# Mutations in a nanobody directed at a DUF493 domain-containing protein

The target is a DUF493 domain-containing protein from Flavobacteriales.

Target sequence: MADIVETNHNNPEEFYKSLKEKLESQHNFPEEYLFKFIVPGDSEKITEILRVFDGLKYTLSNRESSKGKYTSVSLQCFVMDADQVIDIYQKVAKIENVMML

Starting nanobody, numbered sequentially along the chain: EVQLVESGGGVVQPGGSLRLSCAASGFTFSDYLMSWVRQAPGKGPEWVSSISHINGYPLYADSVKGRFTISRDNSKNTLYLQMNSLRPEDTALYYCARDNGESLFGEYDYSSQGTLVTVSS

Predicted complex (target, then binder):
């Protein structure tokens, strides 16, 4: 019996493999890359994200939703290659309730 | 040309279920965050759920969490919303949107025309 298809994560490795190919075809690394995340409005998630970027140079900007329920977190960061981008995404993915853009 | 075509709306009793689909064409579906948005009669648009193109991870509005499930099938260029345990306050026009990261701020690149979901006894 087939159930309605639903999961929180179907196969993140498949998504990351496809993303790496796109990054390599669409970018000329090393270059500035914009990481964008959406988090719940409390500030604890922002701190957790920033720890992933420890030791890297970045420009941070935030924008709250009109109701203050969510915050868009943008980090402009110089990255050396697609593998670095994927590594950062994989580390941020361990943080609960963070949407990646 | 970019097109988003939704289906699956209708009339259902409280506690019932519906599954919405959104067929995408004219762009590389797997490159985009995709979202569901609803608009109840006399109200502004309300973000419902988004699903990341990066890792397939979903996010939900508190009002639907635990009852709705968003999913995507990149091989079929299709976005889905499974809606369970429907309530009268879920009555709205539901539309899918190609999201530039601004859905929670009321901005989208493109959106469908919408499909009506009516939950009433």
């Amino acid at each position: 019996m087939a159930d309605i298809v639903e999961t929180n994560h179907n196969n993140p490795e498949e998504f990351y493999k496809s993303l790496k190919e796109k990054l390599e075809s669409q970018h000329n690394f090393p270059e500035e890359y914009l990481f964008k995340f959406i988090v719940p409005g409390d500030s604890e998630k922002i701190t957790e994200i920033l720890r992933v970027f420890d030791g890297l140079k970045y420009t941070l900007s935030n924008r709250e939703s009109s109701k203050g329920k969510y915050t868009s977190v943008s980090l402009q960061c110089f990255v050396m290659d697609a593998d670095q981008v994927i590594d950062i995404y994989q580390k941020v993915a361990k943080i609960e309730n963070v949407m990646m853009l | 040309e970019v097109q988003l075509v939704e289906s699956g709306g209708g009339v259902v009793q409280p506690g019932g279920s519906l599954r919405l689909s959104c067929a995408a064409s004219g762009f590389t579906f797997s490159d985009y965050l995709m979202s569901w948005v609803r608009q109840a009669p006399g109200k502004g648009p309300e973000w419902v759920s988004s699903i990341s193109h990066i890792n397939g991870y979903p996010l939900y509005a508190d009002s639907v969490k635990g009852r709705f499930t968003i999913s995507r099938d990149n091989s079929k260029n299709t976005l889905y919303l499974q809606m369970n345990s429907l309530r009268p306050e879920d009555t709205a026009l539901y539309y899918c949107a190609r999201d530039n990261g601004e859905s929670l701020f009321g901005e989208y690149d493109y959106s469908s025309q919408g499909t009506l979901v009516t939950v009433s006894s």

All structures here are modelled, and all effects on binding are computed from them rather than measured.

## Leucine in place of His53, histidine in place of Gly56, tyrosine in place of Phe105

This mutant is computed to be highly unfavorable relative to the starting nanobody, which serves as the template. In the template, His53 lies against target Leu101, and Phe105 against target Arg63, Glu64, Ser65 and Ser72. The mutant has no reliable modelled placement, so the loss cannot be traced to a particular contact.

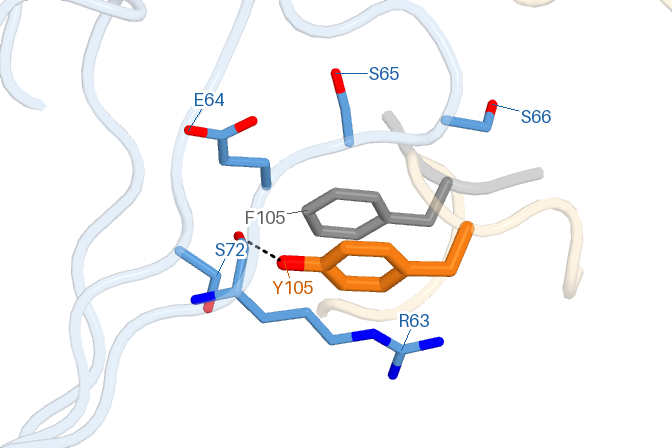
Tyrosine (orange) in place of Phe105 (gray), with target residues including Arg63, Glu64 and Ser72 (blue). Dashes in these pictures mark polar contacts in a single prediction; a bond that most other predictions lack is treated as absent in the text.

## Leucine in place of Ile51, tyrosine in place of Leu59, isoleucine in place of Glu102

Predicted binding is essentially unchanged, and the template stays. The nanobody shifts, and its Tyr59 hydrogen-bonds to the target backbone at Val98 and Met100, while Leu51 makes no lasting contact. Ile102 gives up the salt bridges to target Lys36 and Arg63, so gains and losses may cancel.

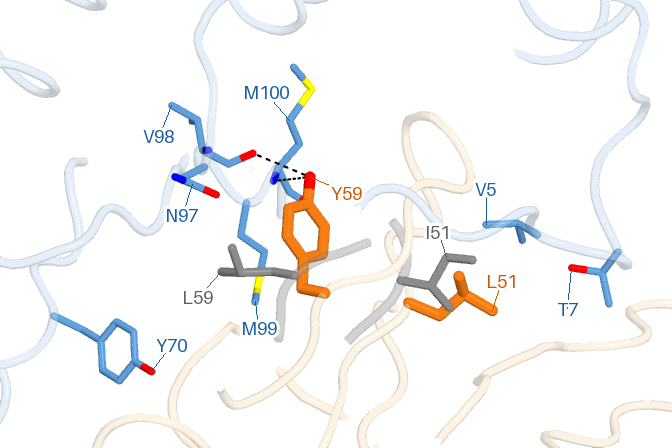
Tyrosine in place of Leu59 and leucine in place of Ile51, with target Val98, Met99 and Met100.

## Isoleucine in place of Leu33, glutamate in place of both Asn55 and Tyr57

The result is a large predicted loss. Template Leu33 rests on target Met99 and Leu101, and Asn55 on target Tyr16. Altered branching and added charge may suit these surfaces poorly, although the mutant's position is uncertain.

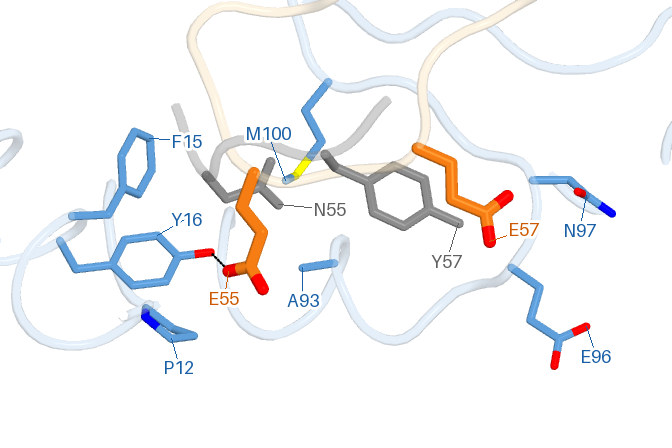
Glutamate in place of Asn55 and Tyr57, with target Tyr16, Glu96 and Asn97.

## Glutamine in place of Ser30, tyrosine in place of Asp31, methionine in place of Tyr57

This mutant is inferior by the score. Target Lys22 originally forms a hydrogen bond with binder Ser30 and a salt bridge with binder Asp31. Removing that charge pairing plausibly contributes, but no dependable complex emerges to confirm it.

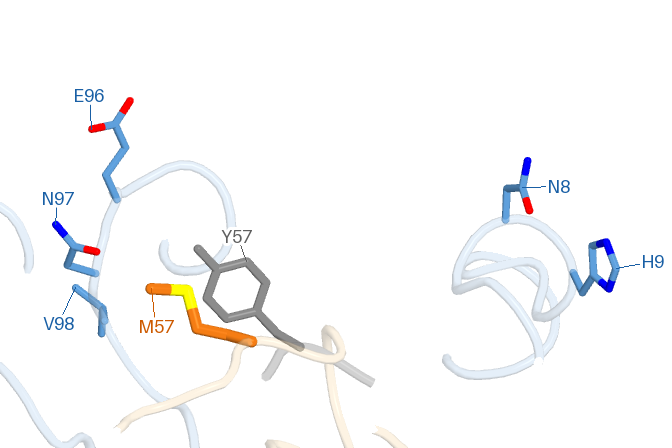
Methionine in place of Tyr57, with target His9 and Asn97.

## Proline in place of His53, valine in place of Gly56, tyrosine in place of Leu104

The nanobody is predicted to bind far more weakly. Template Leu104 sits against target Ile38 and Tyr70, where tyrosine may be too large, and proline and valine could restrict the binder loop around Ile54. Without a settled pose, both explanations remain conjecture.

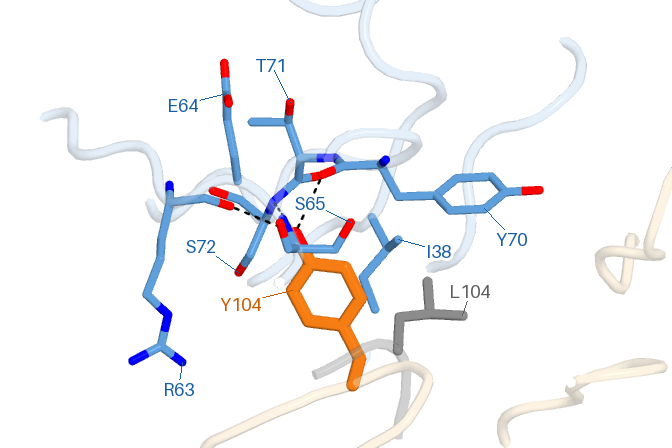
Tyrosine in place of Leu104, with target Ile38 and Tyr70.

## Tyrosine in place of both Ser52 and Phe105, aspartate in place of Asn100

These mutations are computed to be unfavorable. Template Ser52 hydrogen-bonds to the backbone of target Met100, a close approach that a ring probably cannot reproduce, whereas Asn100 only grazes target Lys36. The new contacts cannot be assigned reliably.

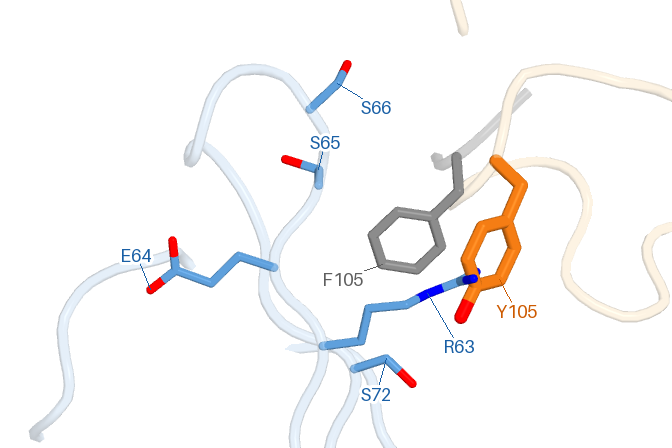
Tyrosine in place of Phe105, overlaid on the template's pose, with target Arg63 and Ser65.

## Histidine in place of Ile54, isoleucine in place of Tyr57, threonine in place of Pro58

By the score, this combination is far inferior. Binder Ile54 normally nestles among target Tyr16, Leu19, Tyr89, Met100 and Leu101. Histidine may match neither the shape nor the hydrophobic character of that site, though the mutant yields no trustworthy arrangement.

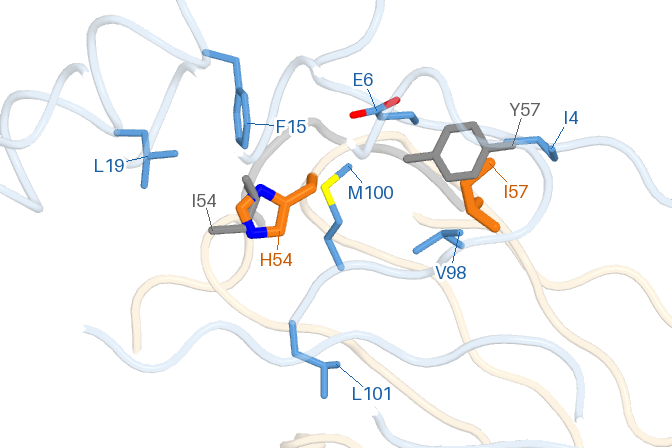
Histidine in place of Ile54 and isoleucine in place of Tyr57, with target Leu19, Met100 and Leu101.

## Methionine in place of Gly56, leucine in place of Tyr57, arginine in place of Phe105

A large predicted loss follows. Arginine would introduce positive charge where binder Phe105 meets target Arg63, and methionine adds bulk where Gly56 skims target Asn8 and Phe15. Repulsion or crowding is possible, but the geometry is unresolved.

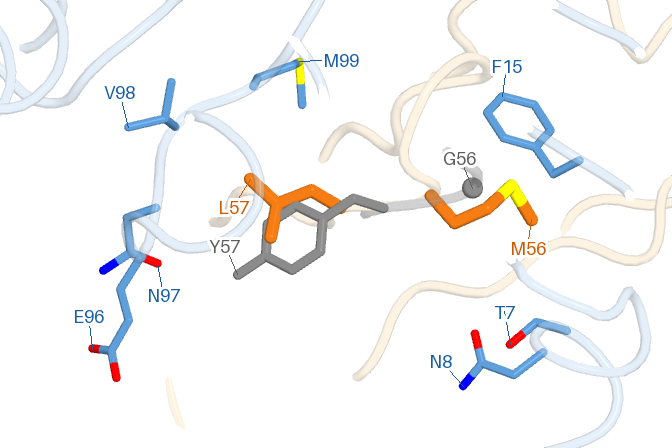
Leucine in place of Tyr57 and methionine in place of Gly56, with target Asn8, Phe15 and Asn97.

## Phenylalanine in place of Leu33, tryptophan in place of Ser52, leucine in place of Ile54

Binding is predicted to be much weaker. The original residues all meet the target stretch from Met99 to Leu101, and their replacements find no convincing placement. Since these are all hydrophobic, size and shape appear to matter here too.

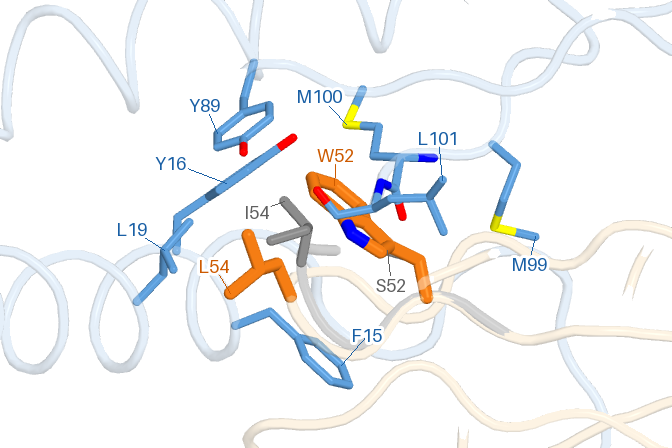
Leucine in place of Ile54 and tryptophan in place of Ser52, overlaid on the template's pose, with target Met100 and Leu101.

## Tyrosine in place of Ser52, leucine in place of Gly56, asparagine in place of Gly101

This set is computed to be strongly unfavorable. Each mutation enlarges a small residue, and the serine hydroxyl that bonds to target Met100 disappears. Crowding is a reasonable inference, with no reliable structure to check it against.

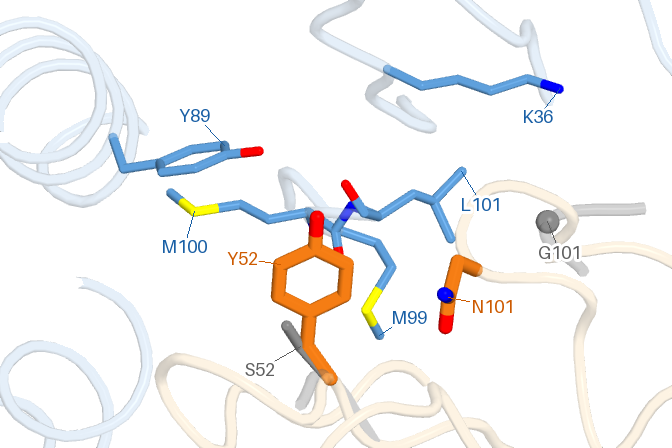
Tyrosine in place of Ser52 and asparagine in place of Gly101, overlaid on the template's pose, with target Lys36 and Met100.

## Tyrosine in place of Leu33, lysine in place of Asn55, leucine in place of Tyr57

The mutant is markedly inferior by the score. Its docking is uncertain, but larger side chains could disturb the fit of binder Leu33 on target Met99 and Leu101, and of binder Asn55 on target Tyr16.

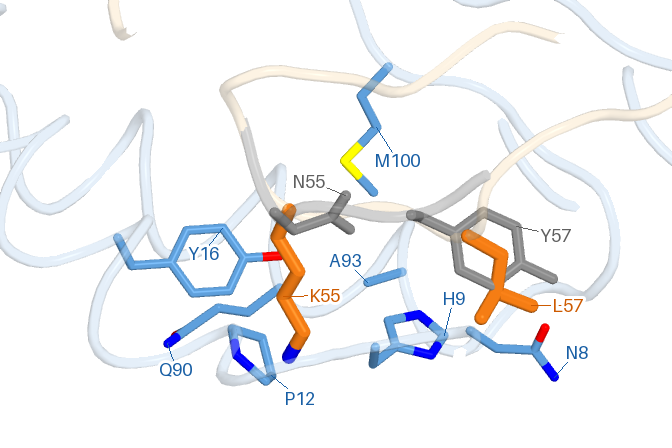
Leucine in place of Tyr57 and lysine in place of Asn55, overlaid on the template's pose, with target His9 and Tyr16.

## Phenylalanine in place of Ser30, valine in place of Tyr57, glycine in place of Ser103

The computed effect is about neutral, and the starting nanobody remains the template. Position 30 loses its hydrogen bonding to target Lys22, position 57 releases target His9 and Asn97, and position 103 stays disengaged. Those lost contacts seem dispensable, although a new hydrogen bond from binder Asn55 to target Tyr16 may compensate.

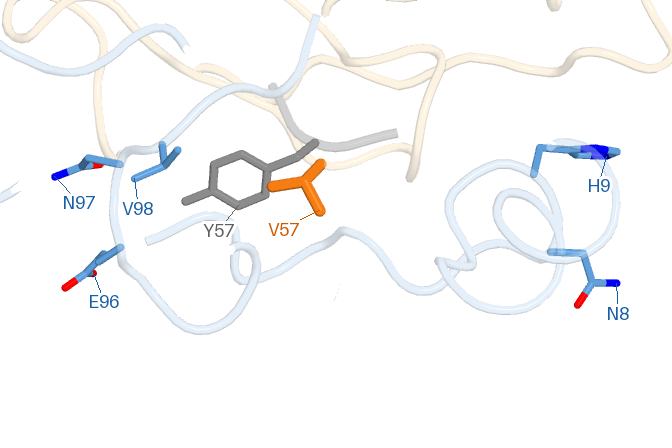
Valine in place of Tyr57, with target His9 and Asn97.

## Asparagine in place of His53, phenylalanine in place of Leu59, aspartate in place of Asn100

This mutant brings a large predicted gain and becomes the template. Whereas Leu59 touches target Tyr70 and Met99, Phe59 lies along target Asn97, Val98 and Met99, a stretch its flat ring may cover better. Asn53 keeps the contact with target Leu101, and the backbone of Asp100 hydrogen-bonds to target Lys36.

The nanobody also shifts, bringing Trp47 onto target Met99, Asn55 onto target Met100, and the Gly101 backbone into a hydrogen bond with target Ser72. No single mutation can be credited, and Asp100 also occurs in an earlier unfavorable mutant.

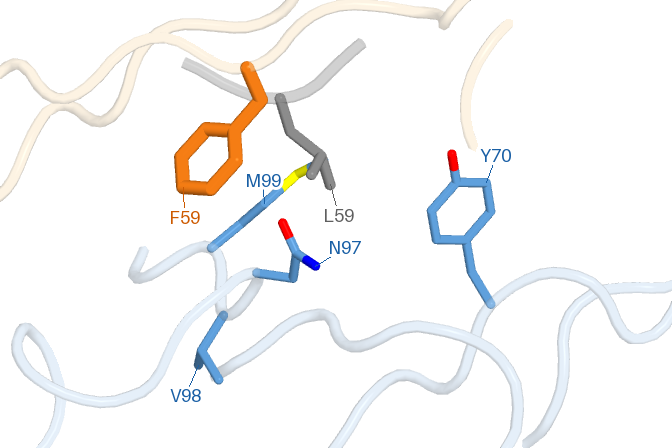
Phenylalanine in place of Leu59, with target Tyr70, Asn97, Val98 and Met99.

## Glutamine in place of Tyr57, aspartate in place of Glu102, phenylalanine in place of Tyr108

The nanobody is predicted to bind more tightly, and all three mutations enter the template. In the shifted pose, Glu102 offers only a hydrogen bond from its backbone to target Arg63. The shorter Asp102 keeps this and adds a salt bridge with target Lys36, a plausible source of the gain, though not tested alone. Gln57 merely brushes target Ala93 and Val98, and position 108 has no stable contact before or after.

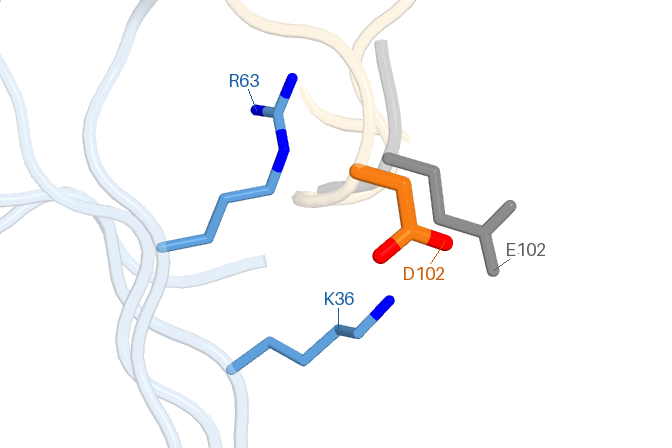
Aspartate in place of Glu102, with target Lys36 and Arg63.

## Glutamate in place of Gly56, tyrosine in place of Phe59, asparagine in place of Gly101

The combination is computed to be highly unfavorable and is not kept. Glu56 reaches target Phe15, Tyr59 hydrogen-bonds to the backbone of target Val98, and the backbone at position 101 switches from target Ser72 to Lys36. However, the nanobody moves, separating Ile54 from target Leu19, Arg72 from target Phe15, and the Asp100 backbone from target Lys36. These losses may outweigh the additions.

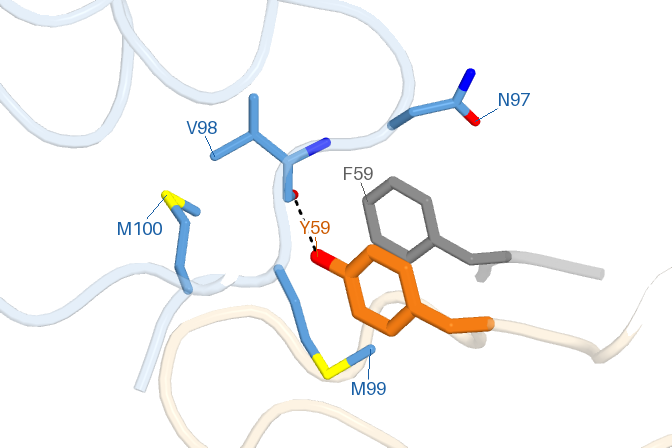
Tyrosine in place of Phe59, with target Val98 and Met99.

## Tyrosine in place of Ser52, leucine in place of Ile54, valine in place of Leu104

Much weaker binding is predicted, so the template stands. Tyrosine and leucine may disrupt the close fit around target Met100, while valine may fall short of target Ile38, Ser65, Tyr70 and Ser72, which binder Leu104 reaches. The modelled complex is too uncertain to distinguish these possibilities.

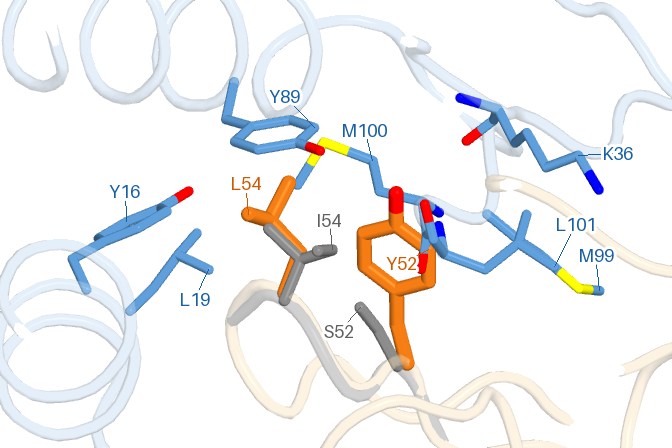
Leucine in place of Ile54 and tyrosine in place of Ser52, overlaid on the template's pose, with target Leu19, Tyr89 and Met100.

## The final design and what the target favors

The best design carries Asn53, Gln57, Phe59, Asp100, Asp102 and Phe108, and is far superior to the start by the score.

Final sequence: EVQLVESGGGVVQPGGSLRLSCAASGFTFSDYLMSWVRQAPGKGPEWVSSISNINGQPFYADSVKGRFTISRDNSKNTLYLQMNSLRPEDTALYYCARDDGDSLFGEFDYSSQGTLVTVSS

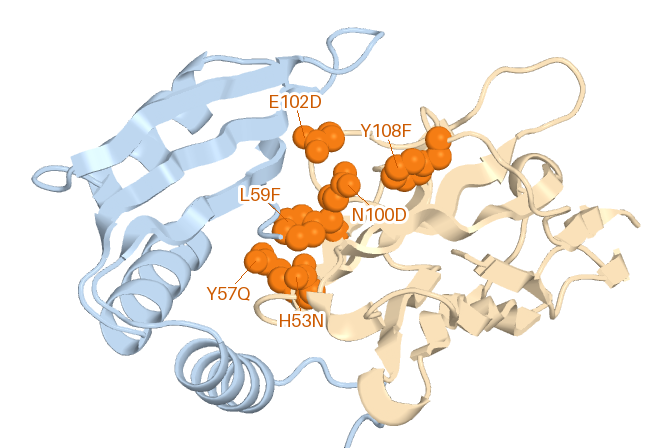
The final complex, with the target pale blue, the nanobody pale orange and its mutated side chains as orange spheres.

The predictions favor closely fitted hydrophobic side chains along target Asn97 to Leu101, supplied by binder Leu33, Trp47, Ile54 and Phe59. Binder Leu104 and Phe105 cover target Ile38 and Tyr70. Compact polar residues complete the interface: Ser52 bonds to the target backbone at Met100, Asn55 to target Tyr16, and acidic Asp31 and Asp102 pair with target Lys22 and Lys36, respectively.

The predictions disfavor aromatic residues at binder position 52, enlargement of Gly56 or Gly101, charge at position 55, and the tested replacements of Leu33, Ile54, Leu104 and Phe105. Position 57 appears more permissive. Because every mutant combines several mutations, these preferences are inferences from recurring patterns.